User: How can a nanobody grip a site that mixes exposed methionine and prolines with polar glutamines and positively charged side chains? My target is the bacterial guanyl-specific ribonuclease Sa.

Target: MKVKFITRFFLFFATFLLSYNAFAFDSGALGVVSVNDLPREAQQTIAMIRQGGPFPYDKDGSVFGNYEKVLPQQKRGYYREYTVKTPRARNRGARRIITGGEKSKPREYYYTADHYRSFKRVME

Starting nanobody: QVQLQESGGGLVQPGGSLRLSCAASGFTAGRDRMSWVRQAPGEGREWVSSIDLGWGDTFYAKSVKGRFTIARDNVKNTLYLLMDSLKSDDTAVYYCAKNVFSGVSASYSWGQGTQVTVSS

This is the structural model for those sequences.
């Protein structure tokens, strides 16, 4: 009885630690996505960001606060959000590009398909 | 190379209506975006409306939403801006623009502009 409980607790701890080490405890090592594997609309959003606009959604270019700390912590104003158009949607949908760094020349791009719940770092 | 030519500008009274046209040569149905942008005297350029040519999704600036309608005619290769309930603040040169996308790069093609004047 004690041996079985200790074994279950150890296995639970081991799997929990492996999961955290592989992904969750490295907040600087978000999952990655190749820029070429992004949806076309996300690639177009990045193109418009690099061009400096125009942006058709009112919230485009606004400061993203990162209040849930899903992205690495930075000064207020470091992150900005941009809508990735969902085809034929009447609203903004759930897809976004987040930039990090200077507004006109971002150093970092992140993609979310789930309304800021998770992000992948965009790699070129 | 895309060439864009605007027409349909003119003088109109407040509350009036006007239809702008943008003829595009070299225009291909695709995934490009076309836009109307305006510039009032002494002001910078202000985005007005866009349409994505692939799915036909339309977008409007707050200042024109509900009054202006962007549309295209694929047969004539022509972009329209239908302007209703015109106000003096709508007085500007209106430009047609096309974004051409290649991956994460974009370029603009601009038309020459057409003058819209709203005065009593």
């Amino acid at each position: 009885m004690k041996v079985k409980f200790i074994t279950r607790f150890f296995l639970f701890f081991a799997t929990f630690l492996l999961s955290y080490n592989a992904f969750a405890f490295d907040s600087g090592a978000l999952g990655v996505v190749s820029v070429n594997d992004l949806p076309r609309e996300a690639q177009q959003t990045i193109a418009m960001i690099r061009q400096g606009g125009p942006f058709p959604y009112d919230k485009d270019g606004s400061v993203f606060g990162n209040y849930e700390k899903v992205l690495p912590q930075q000064k207020r104003g470091y992150y900005r959000e941009y809508t990735v158009k969902t085809p034929r949607a009447r609203n903004r949908g759930a897809r976004r590009i987040i930039t990090g760094g200077e507004k006109s020349k971002p150093r970092e791009y992140y993609y979310t398909a789930d309304h800021y719940r998770s992000f992948k770092r965009v790699m070129e | 190379q895309v060439q864009l030519q605007e027409s349909g500008g003119g003088l109109v009274q407040p509350g009036g209506s006007l239809r702008l046209s943008c003829a595009a040569s070299g225009f291909t149905a695709g995934r490009d975006r076309m836009s109307w942008v305006r510039q009032a005297p002494g002001e910078g350029r202000e985005w007005v409306s866009s349409i994505d040519l692939g799915w036909g999704d339309t977008f409007y600036a707050k200042s024109v939403k509900g009054r202006f309608t962007i549309a295209r005619d694929n047969v004539k290769n022509t972009l329209y801006l239908l302007m209703d309930s015109l106000k003096s603040d709508d007085t500007a040169v209106y430009y047609c623009a096309k974004n051409v996308f290649s991956g994460v790069s974009a370029s603009y093609s601009w038309g020459q502009g057409t003058q819209v004047t709203v005065s009593s």

Reply: It has to cover nonpolar surface while giving partners to the polar groups it buries. The structures and outcomes here are all computed, not measured. Numbering is sequential along each chain, with no antibody scheme.

User: The start is our running best. Its CDR3 Tyr108 rests against target Gln51, hydrogen bonding to it and to the Gly53 backbone. If tyrosine 108 to glutamate were the only difference, would predicted binding remain the same?

Reply: No, it would fall sharply, so the mutation is dropped. No reliable pose emerges, though a charge may be costly beside these neutral partners.

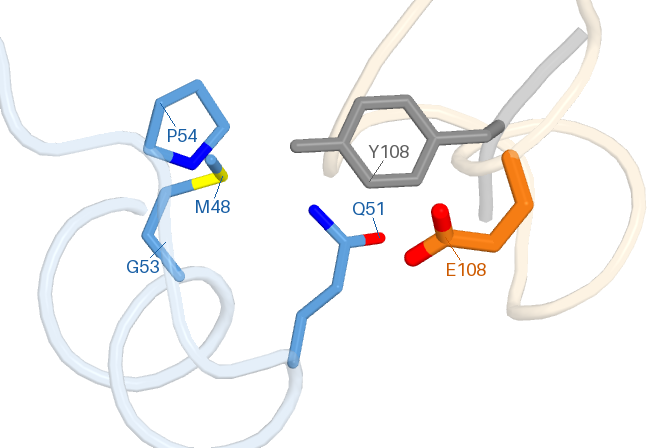
Tyrosine 108 to glutamate overlaid on the earlier pose, with the old side chain gray, the new one orange, and target Met48, Gln51, Gly53 and Pro54 blue. Only one of the repeated predictions is pictured each time, with dashes for its possible hydrogen bonds; a bond that most other predictions lack is treated as absent in the text.

User: Binder Trp55 in CDR2 lies against target Pro87 and Arg88, and Asn99 in CDR3 against target Met48. Say whether tryptophan 55 to aspartate with asparagine 99 to arginine raises predicted binding.

Reply: It doesn't; it lowers it greatly, and the start stays. Without a dependable pose, contacts cannot explain the loss, and neither mutation can be singled out.

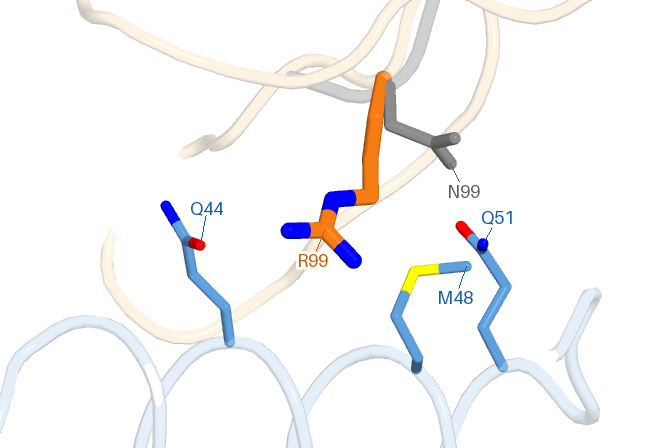
Asparagine 99 to arginine overlaid on the earlier pose, near target Gln44, Met48 and Gln51.

User: Binder Ala29 in CDR1 has no steady contact, while Tyr108 meets target Gln51 and Gly53. Should I expect alanine 29 to serine with tyrosine 108 to threonine to leave binding intact, or change it?

Reply: Expect a change for the better, making this the running best. Ser29 makes no steady contact, and Thr108 keeps the Gln51 hydrogen bond. Binder Val104 gains target Val35, while Asn99 and Ala106 lose target Met48 and Ala47, respectively. A small, neutral hydrogen bonder apparently suffices at 108, though the credit cannot be divided.

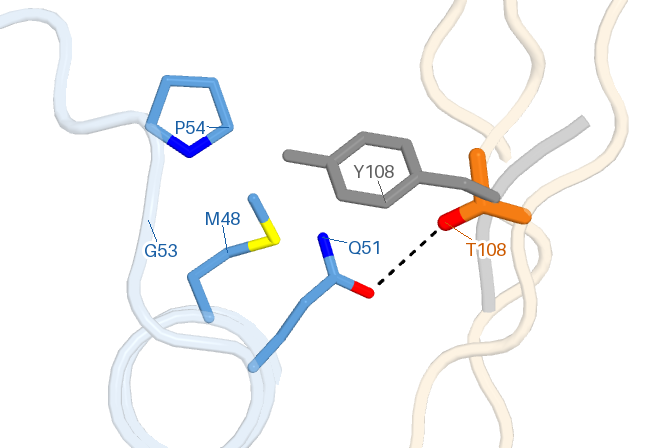
Tyrosine 108 to threonine, near target Met48, Gln51, Gly53 and Pro54.

User: Binder Arg33 in CDR1 only grazes target Gln44 and Met48. With arginine 33 to tryptophan, would the modelled binder hold on more firmly?

Reply: Yes, more firmly in the prediction, and the mutation is kept. Trp33 packs against target Met48, Pro56 and Lys85, while binder Ala106 gains target Ala47 and Gln51. The broad ring probably covers nonpolar surface that arginine left unused.

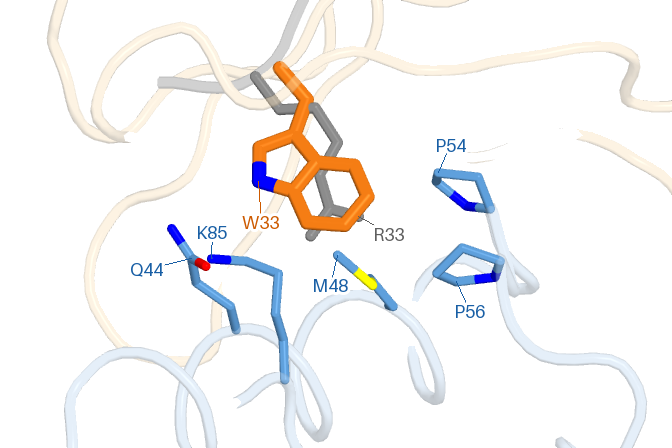
Arginine 33 to tryptophan, among target Gln44, Met48, Pro54, Pro56 and Lys85.

User: In CDR2, Ser50 brushes target Pro54, and Trp55 still meets target Pro87 and Arg88. Does the mutant with serine 50 to glutamine and tryptophan 55 to asparagine outperform the running best?

Reply: No, it is predicted to underperform and is set aside. Gln50 hydrogen bonds to target Lys85, and Asn55 hardly reaches Pro87. Binder Trp33 trades target Pro56 for Gln44, and binder Asn99 regains Met48. Binder Asp52 loses its packing and salt bridge with Lys85, which may outweigh the gains.

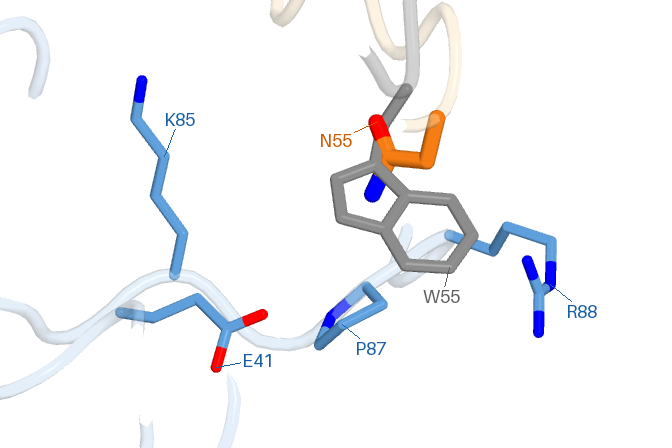
Tryptophan 55 to asparagine, near target Glu41, Lys85, Pro87 and Arg88.

User: Take that same ring against Pro87 and Arg88. If tryptophan 55 to aspartate were the only difference, would predicted binding remain the same?

Reply: No, it would increase, so Asp55 is carried forward. It forms a salt bridge with target Lys85, suggesting that a small side chain engaging this basic loop can serve better than a bulky ring. That also casts suspicion on Arg99 in the earlier pairing.

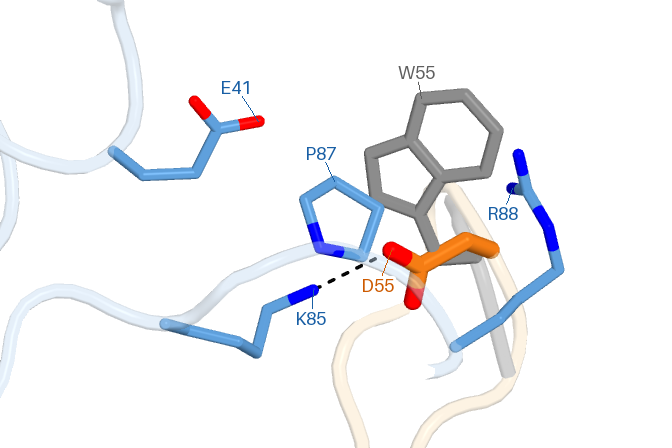
Tryptophan 55 to aspartate, near target Glu41, Lys85, Pro87 and Arg88.

User: Binder Arg31 in CDR1 presses against the likewise positive target Arg40 and makes a backbone hydrogen bond to Gln44. Binder Asn99 now skims target Gln51 and Pro54. Say whether arginine 31 to tyrosine with asparagine 99 to isoleucine raises predicted binding.

Reply: It does, and both join the running best. Tyr31 keeps both contacts without the charge, and Ile99 settles against Pro54. Less repulsion, better nonpolar packing, or both could be responsible.

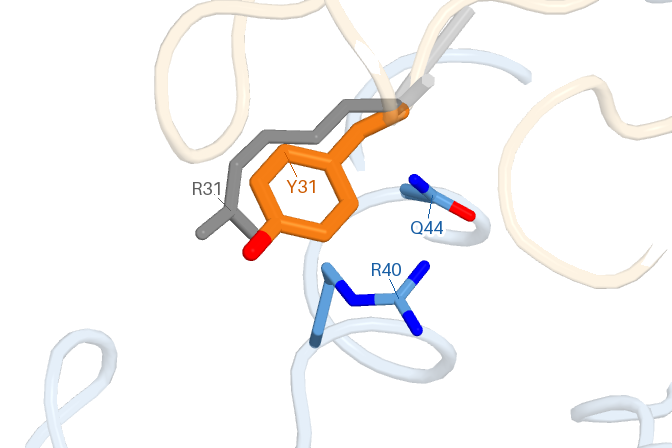
Arginine 31 to tyrosine, beside target Arg40 and Gln44.

User: Binder Phe59 in CDR2 contacts target Pro56, Tyr57 and Lys85; Val104 in CDR3 contacts target Val35, Gln43, Ile46 and Arg50. Should I expect phenylalanine 59 to glutamate with valine 104 to histidine to leave binding intact, or change it?

Reply: Expect a change for the worse, so neither is kept. Glu59 loses Lys85, and His104 gives up Ile46 and Arg50 while hydrogen bonding to target Asn36 and Gln43. Framework contacts shift, binder Tyr31 loses its Gln44 bond, and binder Trp33 leaves Met48. The new polar contacts probably fail to repay the lost packing.

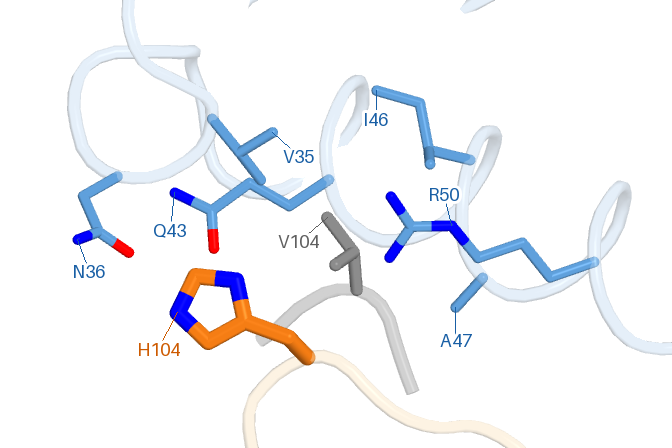
Valine 104 to histidine, among target Val35, Asn36, Gln43, Ile46 and Arg50.

User: Binder Ala106 in CDR3 sits against target Gln51. With alanine 106 to valine, would the modelled grip be firmer?

Reply: No, it is predicted to be less firm, so alanine stays. Valine touches both target Ala47 and Gln51, so the contacts alone don't explain the loss. Its branches may crowd the helix.

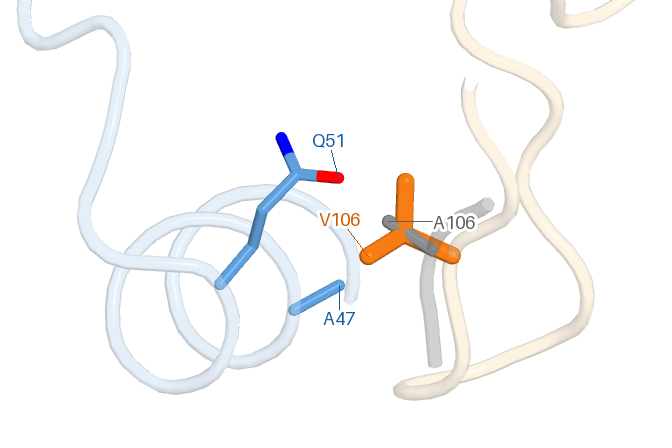
Alanine 106 to valine, beside target Ala47 and Gln51.

User: Binder Ser35 in CDR1 scarcely reaches target Pro54, and Asp55 pairs with target Lys85. Does the mutant with serine 35 to threonine and aspartate 55 to threonine outperform the running best?

Reply: No, they are predicted to perform alike, and the running best stands. Thr35 remains marginal, while Thr55 exchanges the salt bridge for packing against target Pro87. That contact may compensate, so a charge at 55 seems optional.

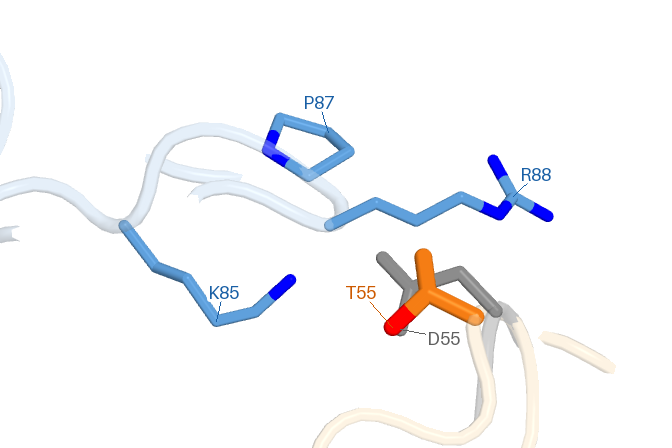
Aspartate 55 to threonine, near target Lys85, Pro87 and Arg88.

User: Binder Ser105 in CDR3 just brushes target Ala47. If serine 105 to threonine were the only difference, would predicted binding remain the same?

Reply: Yes, about the same, and serine stays. Threonine touches Ala47 just as lightly, so its extra methyl probably finds little to cover.

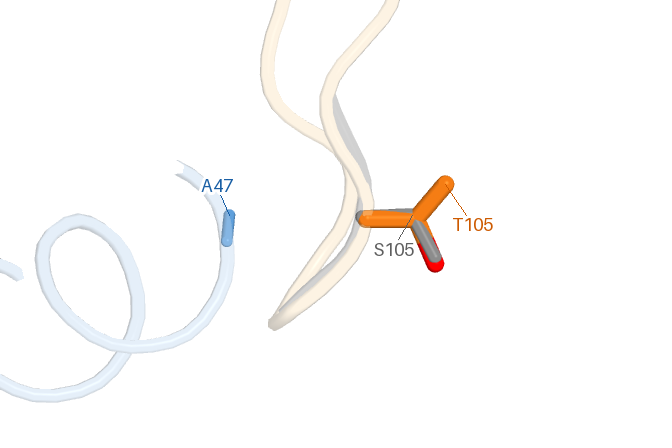
Serine 105 to threonine, beside target Ala47.

User: Binder Asp55 pairs with target Lys85, and Phe101 in CDR3 covers target Gln44, Ala47 and Met48. Say whether aspartate 55 to asparagine with phenylalanine 101 to glycine raises predicted binding.

Reply: It doesn't; it lowers it drastically, and both are discarded. No trustworthy pose results. Glycine removes a ring from the target helix and may loosen CDR3, a plausible cause, but the mutation at 55 could contribute.

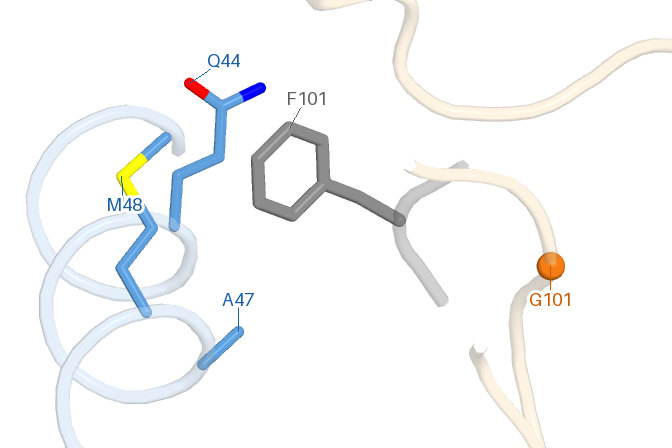
Phenylalanine 101 to glycine overlaid on the earlier pose, near target Gln44, Ala47 and Met48.

User: Binder Val104 nestles among target Val35, Gln43, Ile46 and Arg50. Should I expect valine 104 to leucine to leave binding intact, or change it?

Reply: Expect it to stay intact, and valine is retained. Leucine keeps those contacts and reaches target Glu124, while binder Asp55 comes near the likewise negative target Glu41. The patch seems to accept a larger aliphatic group without rewarding it.

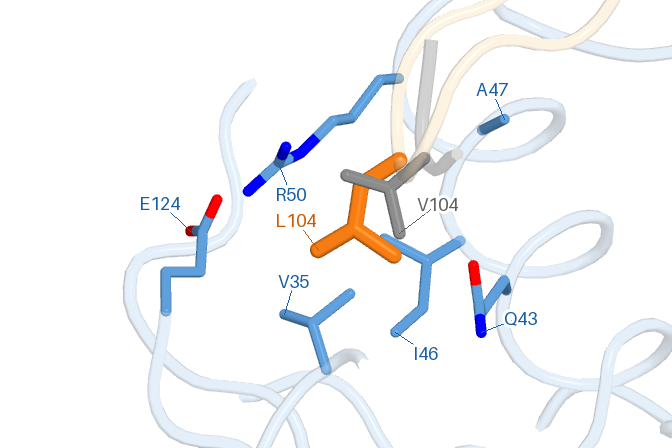
Valine 104 to leucine, among target Val35, Gln43, Ile46, Arg50 and Glu124.

User: Binder Ser102 in CDR3 has no steady partner on the target. With serine 102 to glutamine, would the modelled binder hold on more firmly?

Reply: No, about as firmly as before in the prediction, so serine remains. Glutamine finds no partner either, which probably explains the indifference.

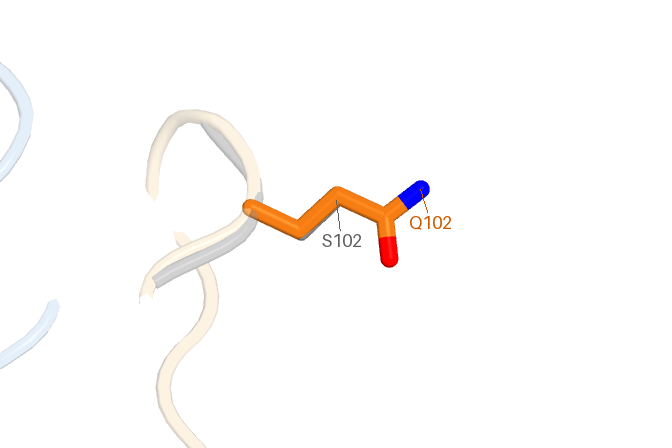
Serine 102 to glutamine, with no target residue close enough to draw.

User: Return to binder Val104, against target Val35, Gln43, Ile46 and Arg50. Does the valine 104 to isoleucine mutant outperform the running best?

Reply: No, their predicted binding is alike, and valine stays. Isoleucine holds the same patch and adds target Glu124, apparently to little benefit.

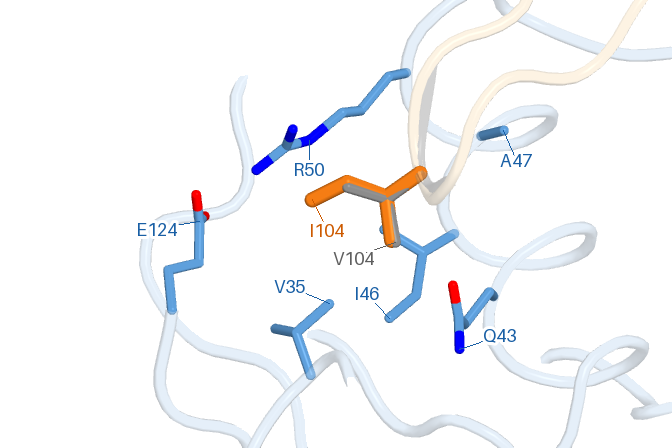
Valine 104 to isoleucine, among target Val35, Gln43, Ile46, Arg50 and Glu124.

User: Binder Tyr31 leans on target Arg40, with a backbone hydrogen bond to Gln44, and Val104 occupies that same patch. If tyrosine 31 to asparagine and valine 104 to isoleucine were the only differences, would predicted binding remain the same?

Reply: Yes, roughly, so neither is adopted. Asn31 keeps both contacts, and it and binder Trp33 each add a hydrogen bond to Gln44. Ile104 again reaches target Glu124, and binder Asp55 nears the like charge of target Glu41. Position 31 apparently needs no ring.

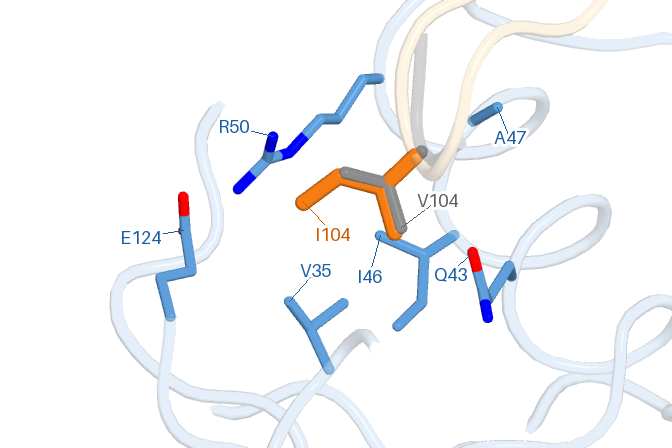
Valine 104 to isoleucine in the double mutant, among target Val35, Gln43, Ile46, Arg50 and Glu124.

User: Which design is best overall?

Reply: The one carrying Ser29, Tyr31, Trp33, Asp55, Ile99 and Thr108. It has a confidently modelled interface and far better predicted binding than the start.

Final nanobody: QVQLQESGGGLVQPGGSLRLSCAASGFTSGYDWMSWVRQAPGEGREWVSSIDLGDGDTFYAKSVKGRFTIARDNVKNTLYLLMDSLKSDDTAVYYCAKIVFSGVSASTSWGQGTQVTVSS

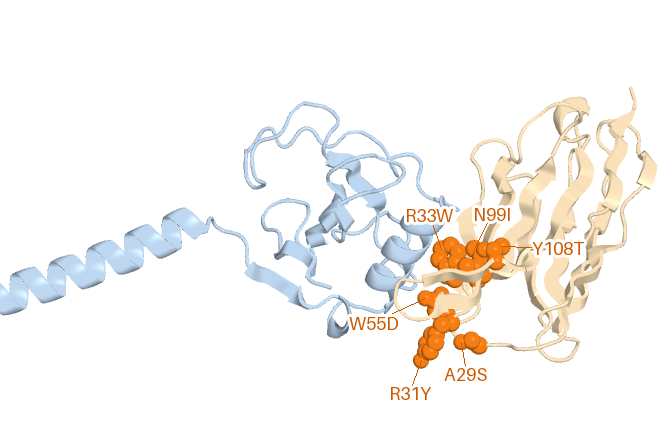
The whole final complex, with the target pale blue, the binder pale orange and side chains that differ from the start as orange spheres.

User: What does this target want from a binder?

Reply: The predictions favor nonpolar cover for the target's helix and neighboring prolines: aromatic rings at binder positions 33, 59 and 101, isoleucine at 99, and valine, leucine or isoleucine at 104. Among these, only Trp33 shows a gain in isolation. Framework Trp47 also covers target Pro54 and Pro56, and binder Asp52 and Asp57 pair with target Lys85, though none of the three is varied.

Around that core, they favor aspartate or perhaps threonine at 55, a neutral residue at 31, alanine at 106 and a neutral hydrogen bonder at 108. They disfavor glutamate at 108 and valine at 106. On the less certain evidence of paired mutations, they also argue against arginine at 31 or 99, histidine at 104, and removing the rings at 59 or 101.